# A nanobody against Helicobacter subtilisin-like protease 2

A tyrosine stands on a helical face of subtilisin-like protease 2 from Helicobacter, offering a partner both an aromatic ring and a polar hydroxyl. Around it, hydrophobic side chains mingle with charged ones to form the site examined here.

Target sequence: MKVKEGINPQQEFNKLKQEYWQQESVYSLYLKESKRNLYGCRDIATRHQFFIDRMRAYKPLSDIYLRLREFSKRHKIAMHQIRESFEKFRRTHNNTLTSVRRYEVKIQKIKEGRSPSDWD

Starting nanobody: EVQLVESGGGLVQPGGSLRLSCAASGFTFVVFTMSWVRQAPGKGLEWIGRIDFIGTTKYNPSLQSLVTISRDNSKNTLYLQMNSLRAEDTATYYCARSFGWGPGLDYWGQGTTVTVSS

The nanobody is modelled with all three binding loops, CDR1 to CDR3, meeting target Tyr30. Its residues are numbered sequentially, not by an antibody scheme. All structures and outcomes here are computed, and none has been tested experimentally. Each trial alters the template, the best design so far.

## 1. Val31 to Glu and Phe53 to Met

Binder Val31, in CDR1, rests against target Leu29, Tyr30 and Glu33, while Phe53, in CDR2, meets target Val26, Tyr30 and Ala57. Changing them to Glu and Met is predicted to weaken binding greatly, and the template stays. No reliable pose emerges. Repulsion from target Glu33 and loss of the aromatic ring are both plausible causes.

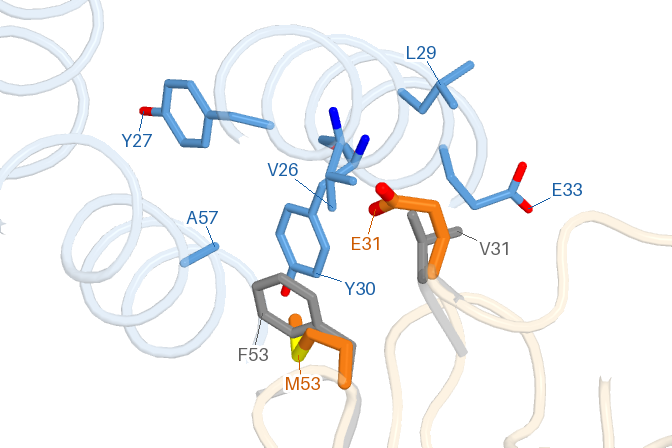
Val31 to Glu and Phe53 to Met, overlaid on the template's pose, with old side chains gray, new ones orange and target residues, including Val26, Tyr30 and Glu33, blue. The close-ups each come from a single predicted structure, whose polar contacts are dashed; some don't hold up in repeat predictions, and the text doesn't count them.

## 2. Pro103 to Gln

Pro103 in CDR3 touches target Thr46. With Gln there, predicted affinity falls sharply, and the change is dropped. The binder cannot be placed with confidence, perhaps because the loop depends on proline's rigidity.

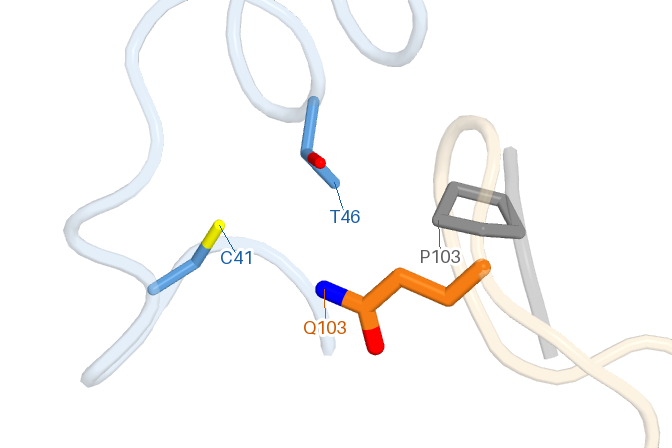
Pro103 to Gln, overlaid on the template's pose, beside target Cys41 and Thr46.

## 3. Gly102 to Ser

Gly102 in CDR3 grazes target Gln49, Phe50 and Asp53. Ser is predicted to stabilize the complex, and this variant becomes the template.

The serine only brushes target Phe50 and Asp53, but contacts move elsewhere. Binder Thr28 gains target Leu29, and binder Phe53 loses target Val26. Binder Trp101 settles against target Arg56 and Ala57, giving up Gln49 and a backbone hydrogen bond to Asp53. Serine may act indirectly, by restricting a flexible loop.

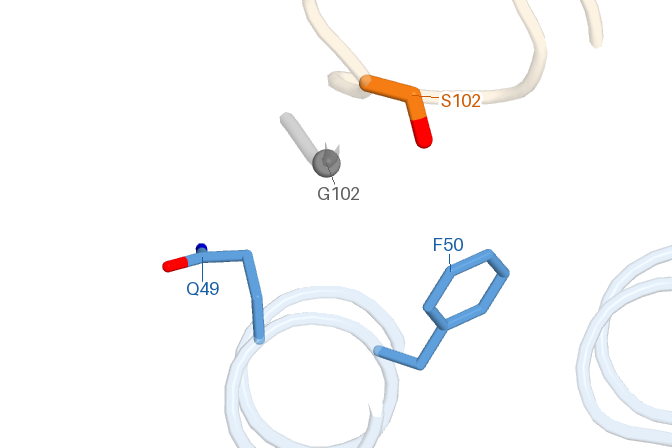
Gly102 to Ser, with target Gln49 and Phe50.

## 4. Phe53 to Trp

Binder Phe53 now lies against target Tyr30 and Ala57. The predicted effect of Trp is strongly negative, so Phe remains. The indole keeps these partners and adds target Val26, while binder Trp101 regains its backbone hydrogen bond to target Asp53 and loses Ala57. These contacts do not explain the decline.

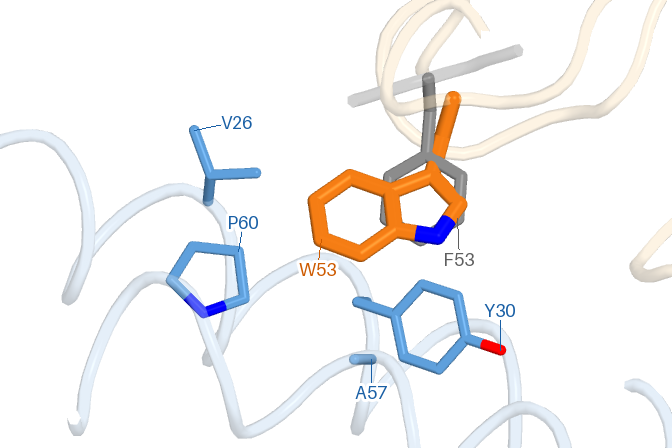
Phe53 to Trp, with target Val26, Tyr30, Ala57 and Pro60.

## 5. Phe53 to His

Histidine puts a smaller, polar ring where binder Phe53 meets target Tyr30 and Ala57. Predicted binding is much weaker, and the template stands. Those contacts persist and binder Asp52 gains a salt bridge to target Arg56, but binder Trp101 leaves target Asp53 and Ala57. A polar ring may be costly to bury here.

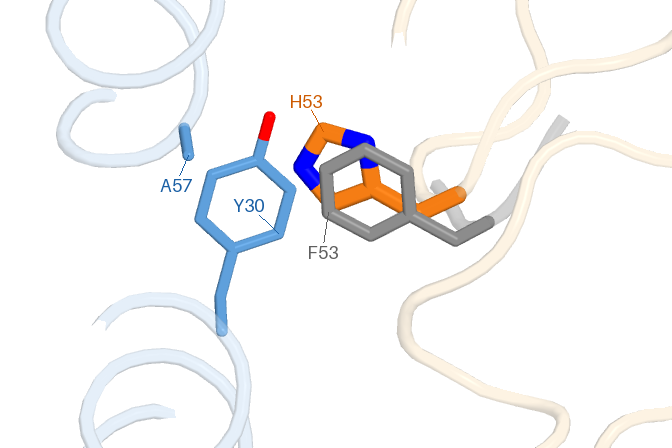
Phe53 to His, with target Tyr30 and Ala57.

## 6. Ile54 to Met and Phe99 to Asn

Ile54 in CDR2 touches target Pro60, and Phe99 in CDR3 nestles among target Tyr30, Glu33, Ser34, Asn37 and Phe50. Met and Asn together are predicted to destabilize the complex severely, and neither is kept. The pose becomes uncertain. Losing the well-surrounded ring is a likely cause, although the pair's effects cannot be separated.

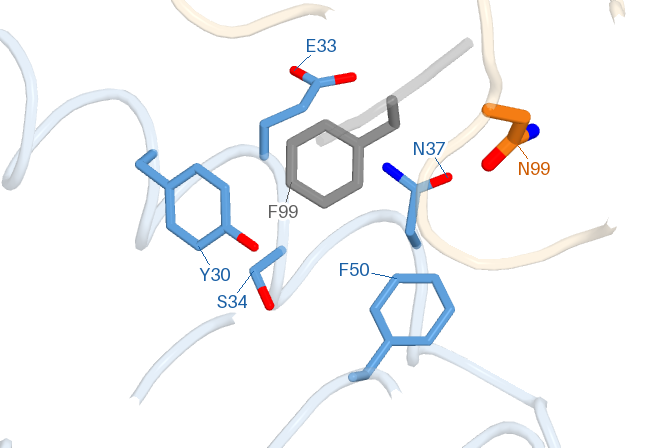
Phe99 to Asn, overlaid on the template's pose, among target Tyr30, Glu33, Ser34, Asn37 and Phe50.

## 7. Val31 to Ala

Alanine trims binder Val31 where it meets target Leu29, Tyr30 and Glu33. Predicted affinity falls steeply, so Val stays. There is no dependable pose to inspect, but valine's methyl groups probably supply packing that alanine cannot.

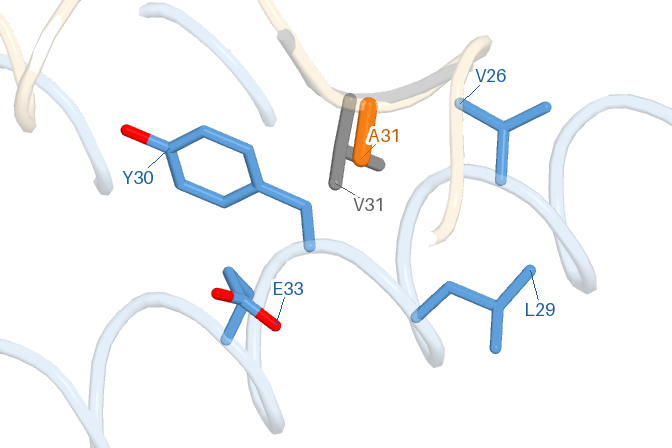
Val31 to Ala, overlaid on the template's pose, near target Leu29, Tyr30 and Glu33.

## 8. Val31 to Leu

Leucine lengthens the same side chain beside target Leu29, Tyr30 and Glu33. It is predicted to weaken binding greatly and is discarded. The binder again lacks a convincing placement. Since smaller and larger hydrophobic residues both fare badly, valine's compact, branched shape seems to matter.

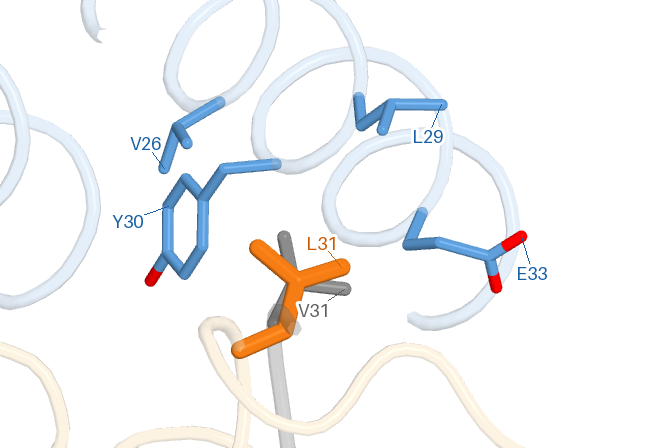
Val31 to Leu, with target Val26, Leu29, Tyr30 and Glu33.

## 9. Trp101 to Ser

Trp101 in CDR3 lies across target Asp53, Arg56 and Ala57. With Ser in its place, predicted affinity rises, and the change enters the template.

Ser101 contacts target Gln49 and hydrogen-bonds to target Asp53 through both backbone and side chain. Binder Phe53 also recovers target Val26. A small hydroxyl donor plausibly suits the carboxylate better than a bulky indole does.

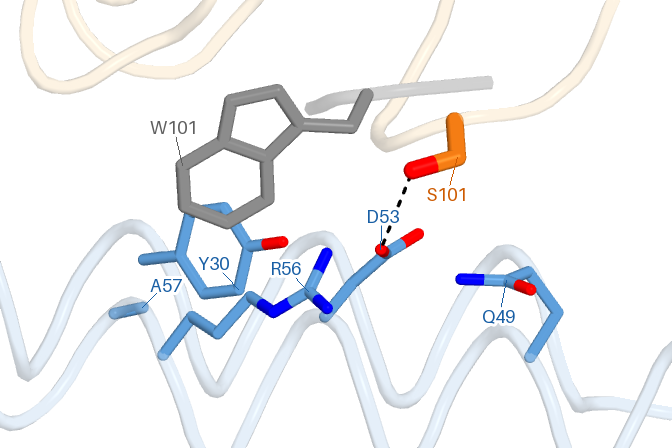
Trp101 to Ser, with target Gln49, Asp53, Arg56 and Ala57.

## 10. Phe99 to Met

Methionine offers a flexible hydrophobic chain where binder Phe99 meets target Tyr30, Glu33, Ser34, Asn37 and Phe50. The predicted effect is strongly negative, and Phe is retained. No trustworthy pose results. Hydrophobicity alone appears insufficient, and a flat ring may fit the target's aromatic residues better.

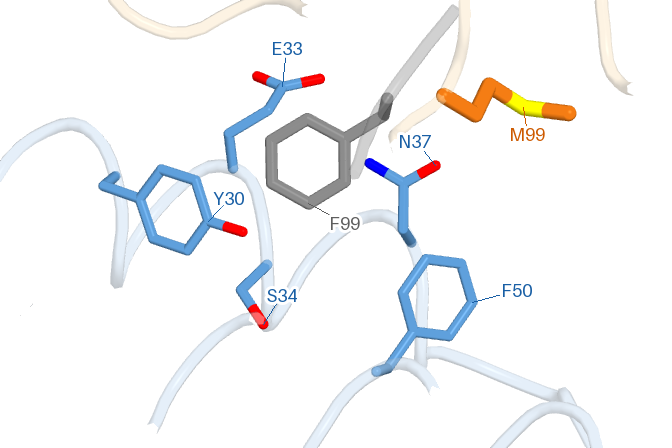
Phe99 to Met, overlaid on the template's pose, near target Tyr30, Asn37 and Phe50.

## 11. Gly100 to Tyr

Gly100 in CDR3 skims target Tyr30 and Asp53. Predicted binding is far weaker with Tyr, leaving the template unchanged. The variant has no well-defined pose. The ring may lack room, or the loop may need a backbone conformation that favors glycine.

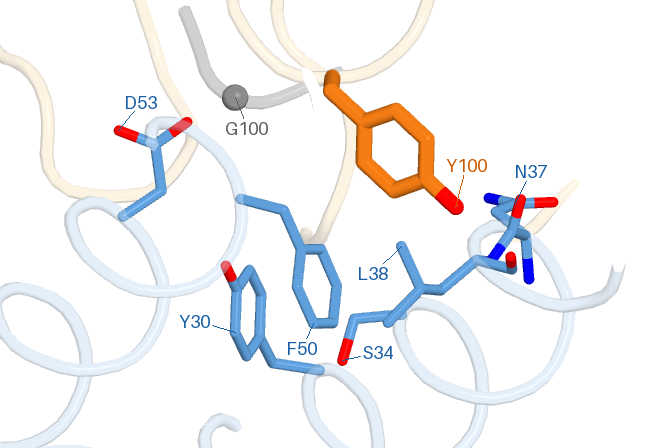
Gly100 to Tyr, with target Tyr30, Ser34, Phe50 and Asp53.

## 12. Phe53 to Ile

In the current template, binder Phe53 contacts target Val26, Tyr30 and Ala57. Ile is predicted to destabilize the complex markedly and is set aside. The pose shifts, and the new side chain reaches only target Tyr30 and Ala57. Taken with Trp and His, this suggests a preference for a nonpolar ring of phenylalanine's size.

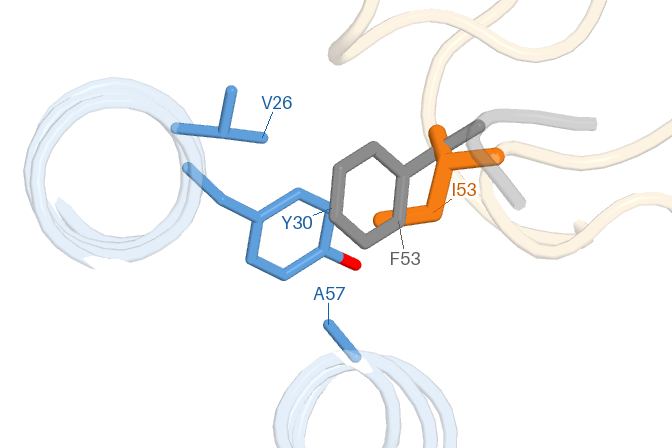
Phe53 to Ile, with target Val26, Tyr30 and Ala57.

## 13. Ile54 to Phe and Gly104 to Asn

Binder Ile54 leans on target Pro60, whereas Gly104 in CDR3 has no lasting target contact. Phe and Asn together are predicted to strengthen binding, and both join the template.

Phe54 lies against target Asp53, Arg56 and Ala57, the patch once covered by binder Trp101. Asn104 finds no steady target partner, and binder Ser101 loses its contact with target Gln49 and its hydrogen bonds to Asp53. Aromatic packing against the arginine may outweigh those losses, but Asn104 could also contribute by shaping its loop.

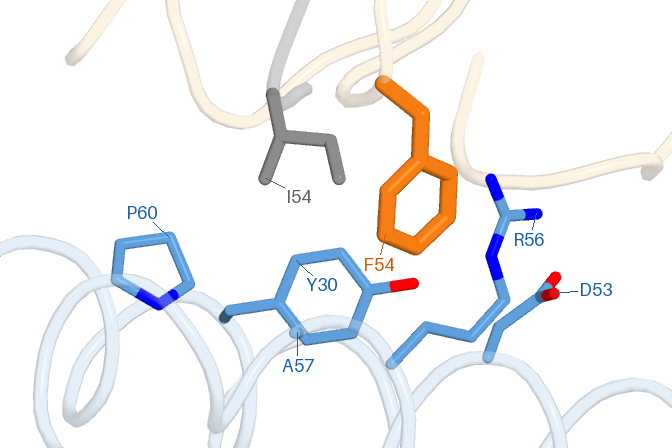
Ile54 to Phe, with target Asp53, Arg56, Ala57 and Pro60.

## 14. Phe54 to Glu

Glutamate introduces a charge where binder Phe54 covers target Asp53, Arg56 and Ala57. Predicted affinity falls sharply, so Phe stays. The pose moves, Glu54 merely grazes target Pro60, and binder Val30 loses target Val26. Lost ring packing and repulsion from target Asp53 probably outweigh any attraction to Arg56.

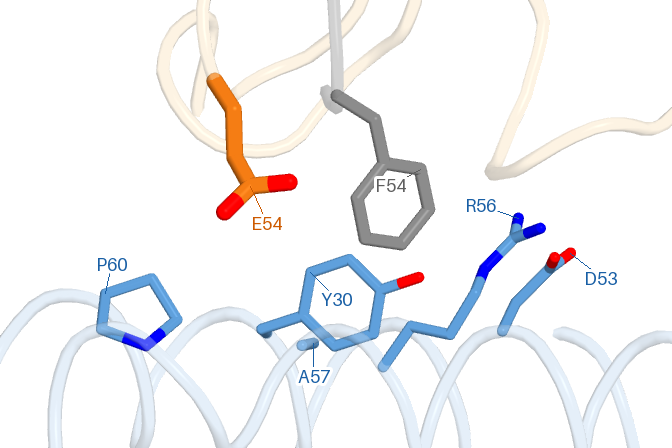
Phe54 to Glu, with target Asp53, Arg56, Ala57 and Pro60.

## 15. Val30 to Lys and Phe99 to Tyr

Binder Val30, in CDR1, touches target Val26, and binder Phe99 sits among target Tyr30, Glu33, Ser34, Asn37 and Phe50. With Lys and Tyr, predicted binding is much weaker, and neither is adopted. The binder's placement is unresolved. A charge beside a hydrophobic contact, a crowded hydroxyl, or both could be responsible.

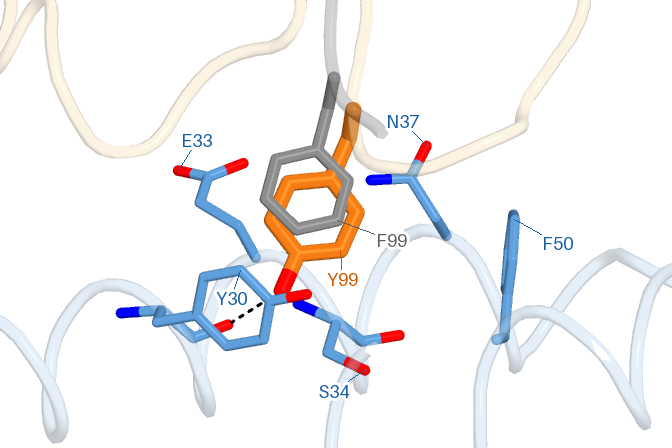
Phe99 to Tyr, with target Tyr30, Glu33, Ser34, Asn37 and Phe50.

## 16. Thr28 to Ile

Thr28 in CDR1 rests on target Leu29. With Ile, predicted affinity is essentially unchanged, and the template keeps Thr. Isoleucine makes the same contact, suggesting that extra hydrophobicity adds little here.

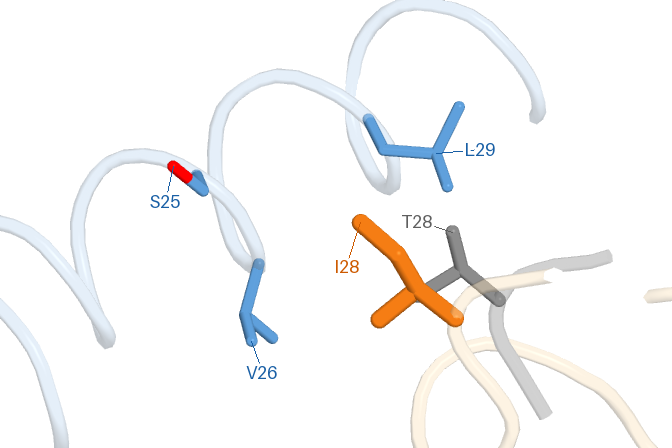
Thr28 to Ile, with target Ser25, Val26 and Leu29.

## The resulting design and the target's preferences

The best design carries Ile54 to Phe, Trp101 to Ser, Gly102 to Ser and Gly104 to Asn. Its predicted binding is far stronger than the starting nanobody's, and its interface is modelled with confidence, although binder Arg97 lies near the like charge of target Arg36.

Final sequence: EVQLVESGGGLVQPGGSLRLSCAASGFTFVVFTMSWVRQAPGKGLEWIGRIDFFGTTKYNPSLQSLVTISRDNSKNTLYLQMNSLRAEDTATYYCARSFGSSPNLDYWGQGTTVTVSS

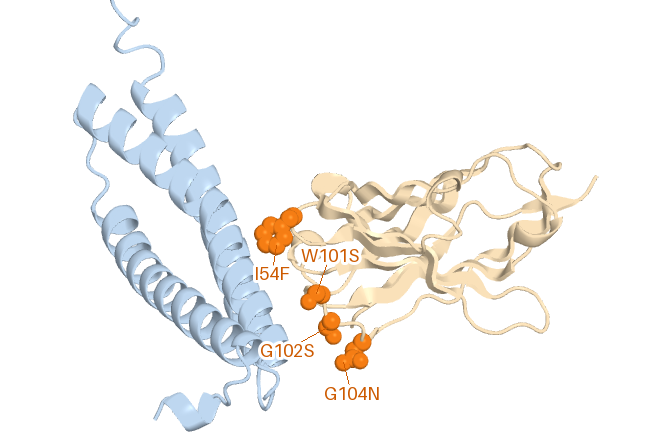
The final complex, with the target pale blue, the binder pale orange and side chains that differ from the start as orange spheres.

The predictions favor closely fitted hydrophobic side chains around target Tyr30: a compact valine at binder position 31 and phenylalanines at 53 and 99. Another phenylalanine at 54 covers target Asp53, Arg56 and Ala57, while binder Thr28, Val30 and Phe32 complete the interface. In CDR3, they favor glycine at 100, serines at 101 and 102, and proline at 103.

They disfavor resizing binder Val31, replacing the rings at 53 or 99 even with other hydrophobic residues, adding bulk at 100, and placing an acid at 54. At this site, predicted affinity appears to depend on a side chain's shape as well as its hydrophobicity.